# Nanobody substitutions against a MobB domain protein

The target is a molybdopterin-guanine dinucleotide biosynthesis protein B (MobB) domain-containing protein from Methanomicrobiales.

Target sequence: MKVIQLAGRSNSGKTTFIKKLIPELNKVGPVGVIKHLGDHDYILEKGKDSTVFFEAGAHISIGIDSTKSVIALHNDSLEEMLTFLFRQGISFAVIEGFKKRSFKKIVLGELETENSLLINPDIPTVLNALDLFDDFYPQALTE

Starting nanobody, numbered sequentially: EVQLVESGGGLVQAGGSLRLSCVASGITISDRILAWYRQPPGNERDWVATIDDGRGVYADSVKGRFTVSRDNAKNTLYLQMNSLEPEDTATYYCWDPRHAIWGQGTLVTVSS

Computed backbone of the complex, before any changes:
Amino acid sequence: MKVIQLAGRSNSGKTTFIKKLIPELNKVGPVGVIKHLGDHDYILEKGKDSTVFFEAGAHISIGIDSTKSVIALHNDSLEEMLTFLFRQGISFAVIEGFKKRSFKKIVLGELETENSLLINPDIPTVLNALDLFDDFYPQALTE
Amino acid sequence: EVQLVESGGGLVQAGGSLRLSCVASGITISDRILAWYRQPPGNERDWVATIDDGRGVYADSVKGRFTVSRDNAKNTLYLQMNSLEPEDTATYYCWDPRHAIWGQGTLVTVSS
Repeated sequence: MKVIQLAGRSNSGKTTFIKKLIPELNKVGPVGVIKHLGDHDYILEKGKDSTVFFEAGAHISIGIDSTKSVIALHNDSLEEMLTFLFRQGISFAVIEGFKKRSFKKIVLGELETENSLLINPDIPTVLNALDLFDDFYPQALTE
Repeated sequence: EVQLVESGGGLVQAGGSLRLSCVASGITISDRILAWYRQPPGNERDWVATIDDGRGVYADSVKGRFTVSRDNAKNTLYLQMNSLEPEDTATYYCWDPRHAIWGQGTLVTVSS
């Protein structure tokens, strides 16, 4: 599974860029997205039964409609979420944020950071460079 | 201190060839991902090519015309540019993604 991290200051256009990137990556393989919310709590939709059950202490709450599922779970580990994406057969894990992680990254705007593989790329440039991003395997063999 | 110094730019006619060099100091290039970017006059820097473990990856605009390579003994990255077009006119930069270090750039002008 390729890990594609996006870095940039607020208003650098990361969300807009990811929205454009997803459909193009899906032509190559399945895409998962992980967003770092920083100091903000994720606000679940109030009044839904799935939210009510999760807030009551269910460790995992799953809402299923005719086409899709929404999952809430008590887990804040990026590595465990990447493992989950891998086990779902995801080919590209797109990460928005987690600036302190050392993945090779796309940098938007004027942010200077280590492992800046691509600087202000367009979508075709990213698609040409897919092989250069980090590979993630769950349980990297302990040595 | 890590430094990258580009050379080999100049004036060349369309259809011509040119080889750029990027000499690295303060790092060993043998196992490092390094890249070439170019900045056309009045435009932003565009990705040209990246080398990873002896393999080159290229922008569509340069595929089949440009070849990236390295000489580990000389600690030098190369960009071989063939079949040059006026649209290739730019300042060419060597880039070290790991340290976020640019070279000074070398100007390539392709005349029609």

However plausible they look, all structures and binding effects here are computed predictions, not measurements.

## Trial 1

Does predicted binding rise with the nanobody substitutions I33M, W95L and A100N? No, it falls. Neither the starting design nor this CDR1 and CDR3 variant docks convincingly, so contacts cannot explain why. The start remains the baseline.

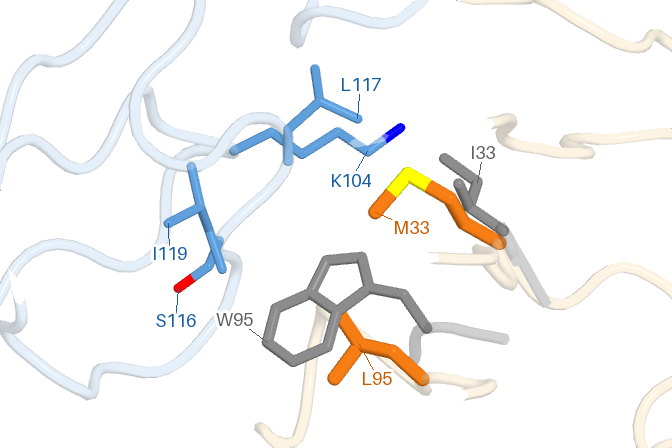
I33M and W95L with target K104, S116, L117 and I119; close-ups show old side chains in gray, new ones in orange and target residues in blue. Here and below, any dashes link polar atoms that lie close in one sampled model; the discussion ignores those that don't recur across predictions.

## Trial 2

Does R98K compromise predicted binding? No, it improves it and becomes the baseline. A credible pose emerges, with K98 in CDR3 grazing target E114 and N115. Both side chains are positive, so lysine's slimmer shape may matter, though such light contact explains little.

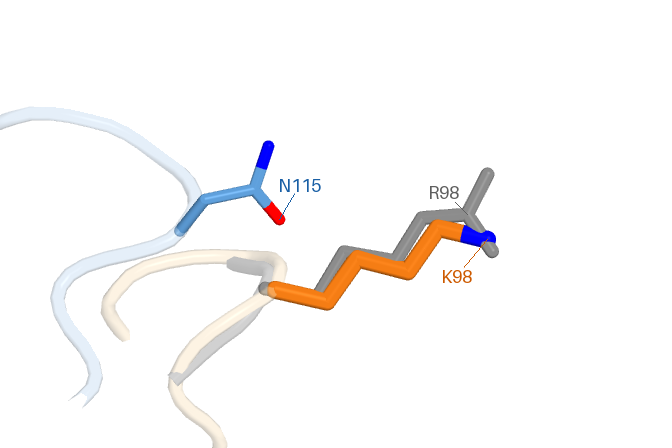
R98K with target N115.

## Trial 3

Should we worry about D31G, V57A and K98D? Yes, binding is predicted to worsen sharply, and the pose becomes unreliable. In the baseline, D31 in CDR1 has no steady contact and V57 in CDR2 rests against target L132. K98D puts a negative charge near target E114, a possible but untested source of repulsion.

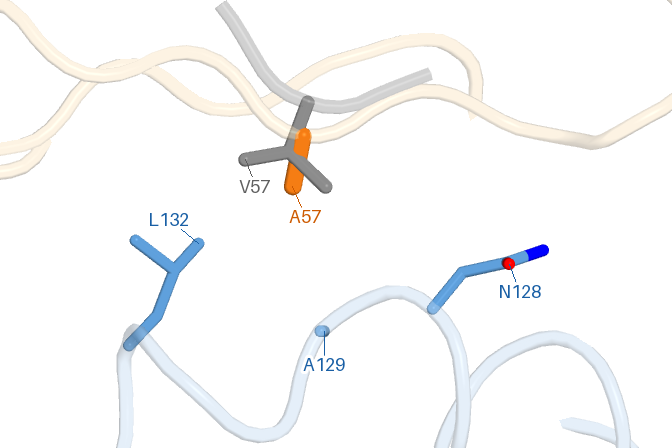
V57A with target N128, A129 and L132.

## Trial 4

Is predicted binding lost with P97H? Yes, it declines steeply, leaving no dependable pose. The backbone of P97 in CDR3 hydrogen-bonds to that of target N115 and S116. Proline's ring restricts the backbone, so it probably holds the loop in shape for this pairing.

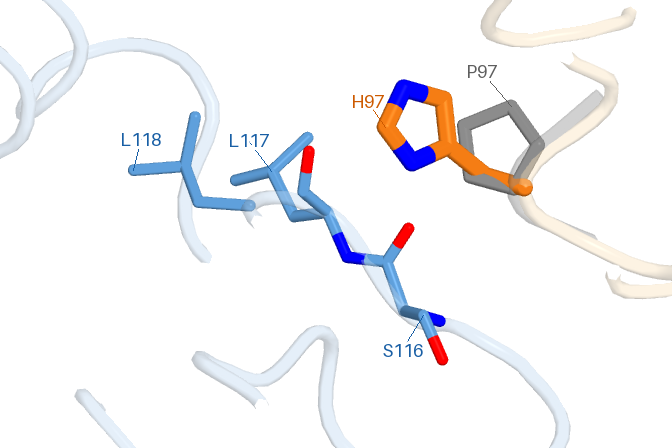
P97H with target S116, L117 and L118.

## Trial 5

Does predicted binding rise after D53G, R55K and V57A in CDR2? No, it stays about flat, and the baseline stands. Position 53 makes no steady contact either way. K55 gives up arginine's packing and salt bridge with target D131, but A57 still reaches target L132, and framework W47 gains contact with target L118. The salt bridge appears dispensable, or its loss is offset.

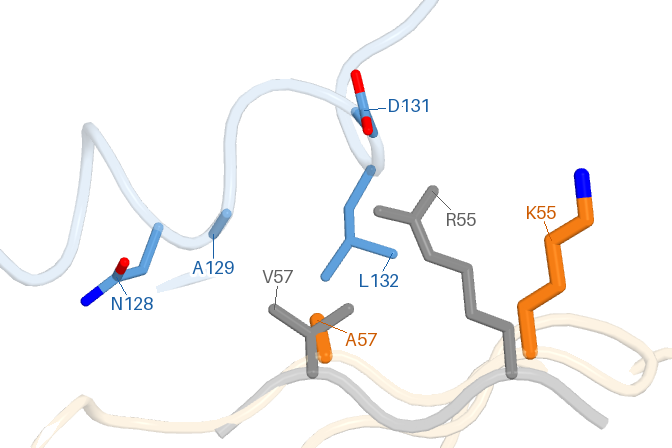
V57A and R55K with target N128, A129, D131 and L132.

## Trial 6

Does Y58W compromise predicted binding? Yes, severely, and the docking becomes uncertain. Y58 in CDR2 only brushes target N128. The larger ring may fit poorly among its present neighbors, but the contacts do not show why.

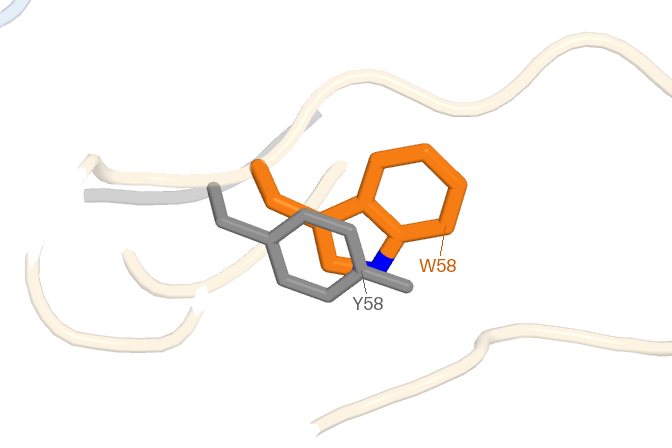
Y58W, with no target residue close enough to draw.

## Trial 7

Might T50R, R55N and P97R wreck binding? Yes, it is predicted to be far worse, with no convincing pose. T50 in CDR2 lies against target L132, an awkward neighbor for a long, charged arginine. R55N removes the charge paired with target D131, and P97R removes the proline. Any of these could contribute.

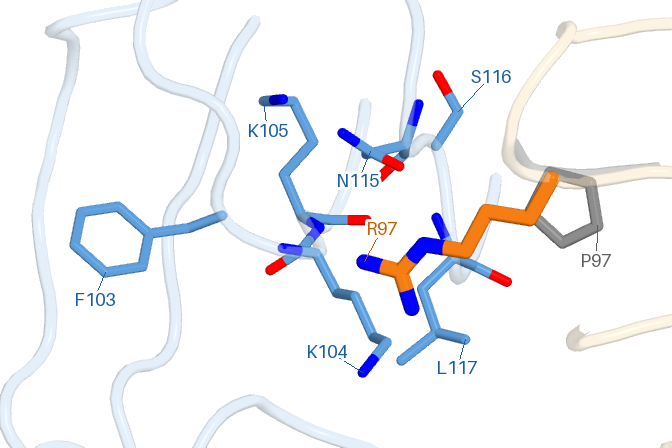
P97R, laid onto the earlier design's pose, with target F103, K104, K105, N115, S116 and L117.

## Trial 8

Is predicted binding lost with A59N? Yes, it declines, and the nanobody no longer docks reliably. A59 in CDR2 lightly touches target N128, so there may be little room for a larger, polar side chain.

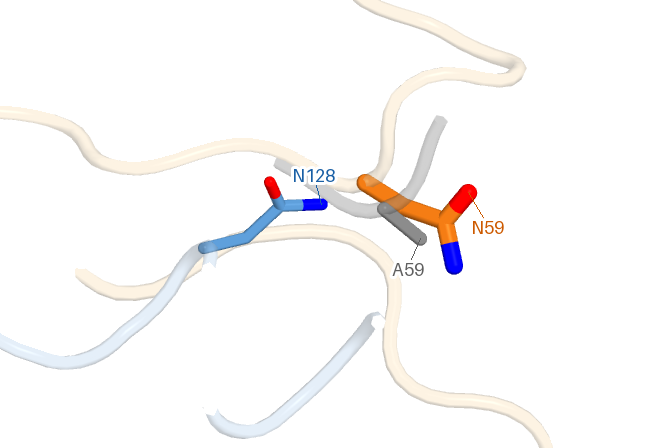
A59N with target N128.

## Trial 9

Does predicted binding rise after R55F, W95H and P97N? No, it falls a long way, without a settled pose. W95 in CDR3 hydrogen-bonds to the backbone of target S116 and presses on target I119, which the smaller, more polar histidine may cover poorly. The proline and the charge at 55 also go, so the cause is unresolved.

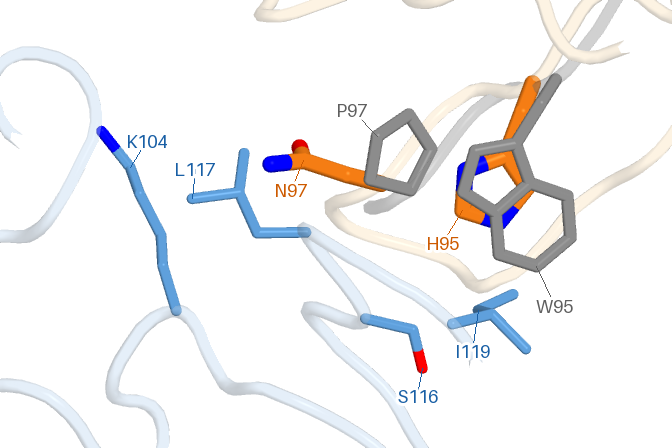
P97N and W95H with target K104, S116, L117 and I119.

## Trial 10

Do D52R, K98D and A100P compromise predicted binding? Yes, heavily, and no trustworthy pose remains. D52 in CDR2 sits against target L132, while K98 and A100 skim the target loop at T113 to N115. Reversed charges and a stiffened CDR3 are all plausible culprits.

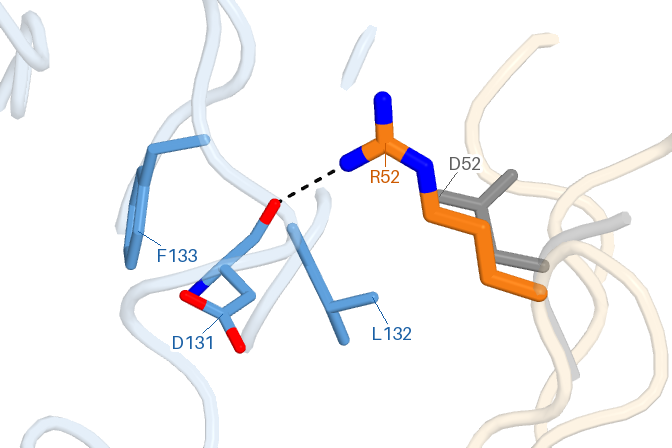
D52R with target D131, L132 and F133.

## Trial 11

Should we worry about V57A, Y58W and W95F? No, together they are predicted to enhance binding, and they enter the baseline. Position 57 shifts from target L132 to A129, and the backbone of W58 hydrogen-bonds to target N128. F95 lacks tryptophan's hydrogen bond but nestles against target S116 and I119.

Framework Y37 and W47 gain contact with target I119 and L118, respectively, while D52 leaves target L132 and R55 approaches the like-charged target K2. Y58W fared badly alone, so the smaller residues at 57 and 95 may allow a fit that accommodates it.

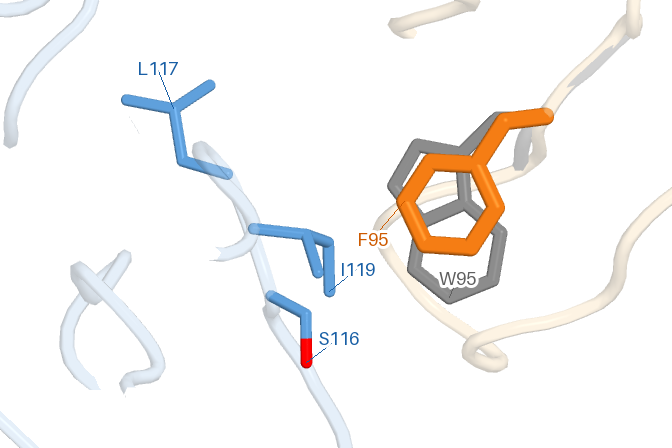
W95F with target S116, L117 and I119.

## Trial 12

Is predicted binding lost with I33P, D53G and R55K? No, it is roughly preserved, though in a different pose, and the baseline stays. Position 33 trades target L117 for I119, and 53 still has no steady partner. Position 55 leaves target K2 and the D131 backbone for a salt bridge with target E110, without net gain.

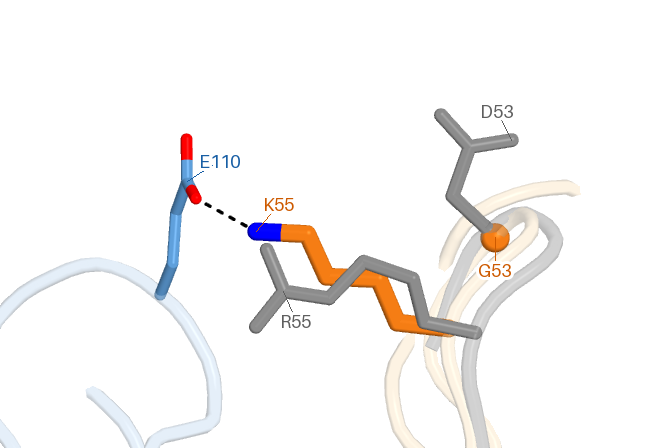
R55K and D53G with target E110, with the old binder laid onto the new pose.

## Trial 13

Does predicted binding rise after D52Y, W58Y and P97N? No, it drops sharply, and the pose is in doubt. In this baseline D52 forms a salt bridge with target K104, which neutral tyrosine cannot keep. The residues whose backbones bond to target N128, N115 and S116 change too, so blame cannot be assigned.

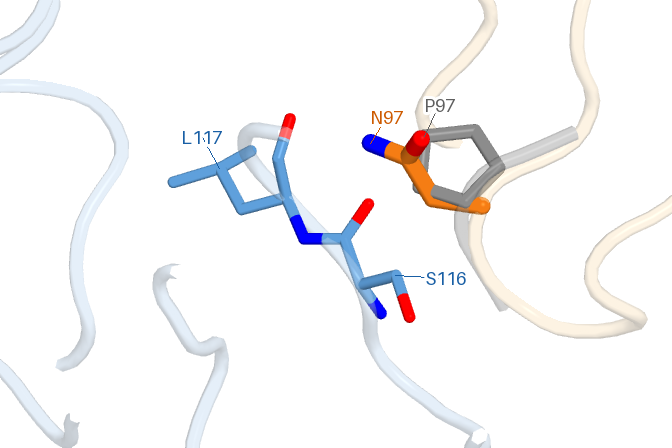
P97N, laid onto the earlier design's pose, with target S116 and L117.

## Trial 14

Does I33P alone compromise predicted binding? No, it about matches the baseline and is not kept. Contact again moves from target L117 to I119, suggesting that one nonpolar contact can stand in for another here.

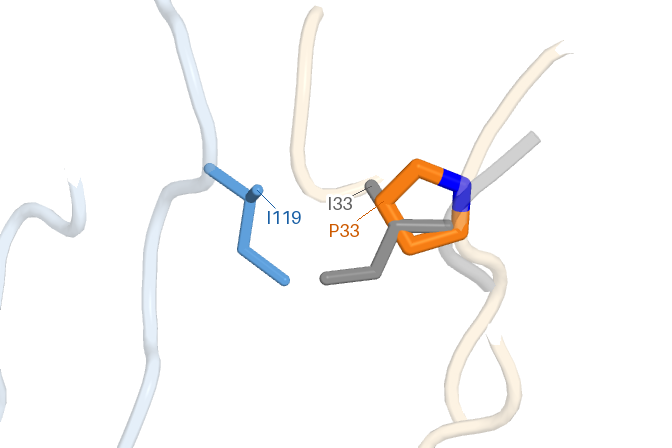
I33P with target I119, with the old binder laid onto the new pose.

## Trial 15

Might R55K, G56I and H99N wreck binding? No, they are predicted to enhance it, and all join the baseline. Like arginine, K55 hydrogen-bonds to the backbone of target D131 and lies near target K2, but it also leans on target L132. Positions 56 in CDR2 and 99 in CDR3 have no steady contact before or after. The added packing may help, though indirect effects on the loops could matter as much.

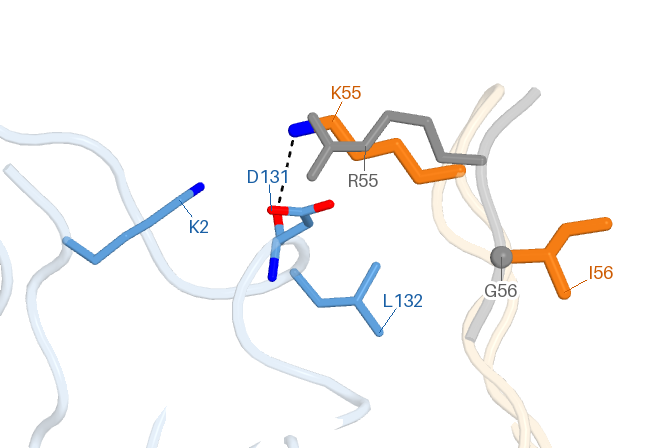
R55K and G56I with target K2, D131 and L132.

## Trial 16

Is predicted binding lost with I33L, F95W and K98D? Yes, it declines greatly, with no clear docking. The substitutions reshape the side chain on target L117, enlarge the ring on target S116 and I119, and reverse the charge of K98, whose backbone now bonds to that of target N115. Every variant with K98D has fared badly, though none isolates it.

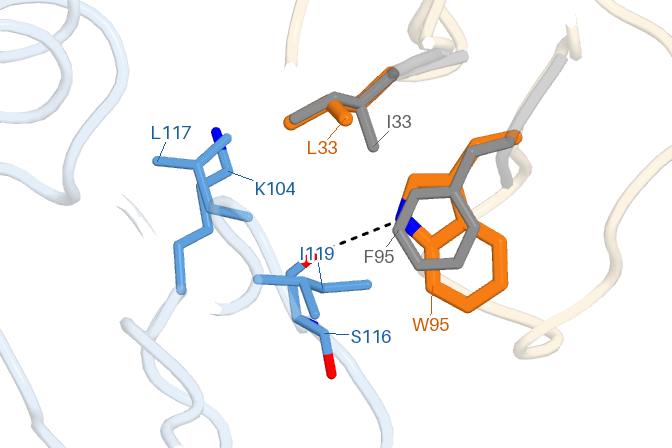
F95W and I33L with target K104, S116, L117 and I119.

## Trial 17

Does predicted binding rise after I29V, I33V and F95W? No, it falls far, although a pose survives. Position 29 in CDR1 has no steady contact either way, and the shorter V33 only grazes target K104 and L117. W95 regains its hydrogen bond to target S116, but Y37 stops packing against target I119, and K55 against target L132. Snug nonpolar contact seems to outweigh that bond.

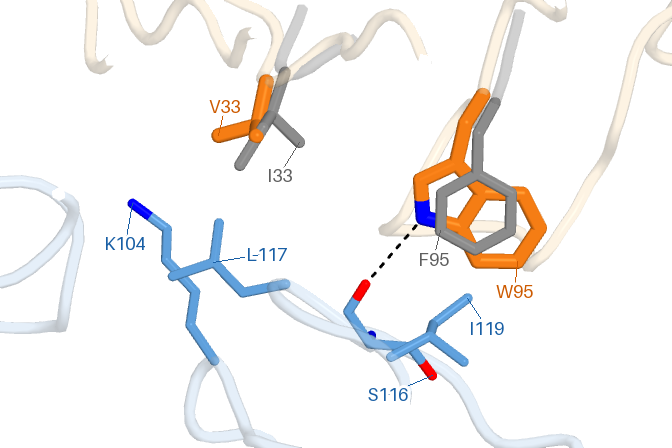
F95W and I33V with target K104, S116, L117 and I119.

## Trial 18

Do A57S, P97T and A100V compromise predicted binding? Yes, badly, and the pose is no longer credible. Serine brings a hydroxyl to the nonpolar target A129 and L132, threonine loosens the backbone that pairs with target N115 and S116, and valine adds bulk near target T113 and S116. Their effects cannot be separated.

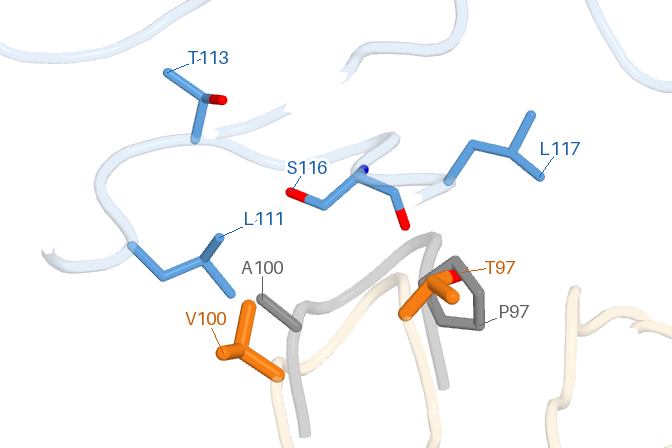
P97T and A100V with target L111, T113, S116 and L117.

## What the target wants

The best design comes from trial 15 and carries R55K, G56I, V57A, Y58W, W95F, R98K and H99N. Its predicted binding is far better than the start's, with moderate confidence in the interface.

Final sequence: EVQLVESGGGLVQAGGSLRLSCVASGITISDRILAWYRQPPGNERDWVATIDDGKIAWADSVKGRFTVSRDNAKNTLYLQMNSLEPEDTATYYCFDPKNAIWGQGTLVTVSS

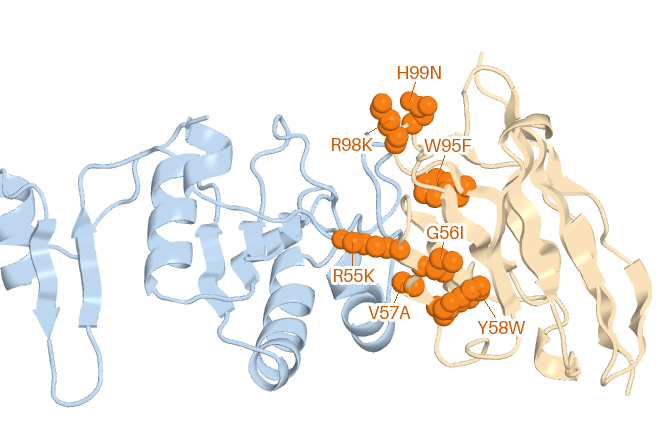
The final complex, with the target pale blue, the binder pale orange and side chains that differ from the start as orange spheres.

Along the target loop from N115 to I119, the predictions favor backbone pairing and close nonpolar packing. Binder P97 and K98 supply the pairing, and the favored residues there are proline and lysine. Binder I33 covers target L117, the compact aromatic F95 covers S116 and I119, and Y37 both packs against I119 and bonds to its backbone.

Across the target's helical surface from T125 to L132, they favor the broad ring of binder W47, which also covers target L118, and small side chains at 50, 57 and 59. Binder K55 meets target D131 and L132, while D60 and the backbone of W58 bond to target N128. An acidic residue at binder 52 complements target K104.

The predictions disfavor replacing binder P97, putting asparagine at 59, or introducing W58 without its companion substitutions. Aspartate at 98 and a return to tryptophan at 95 also look unfavorable, though both were tried only in combinations.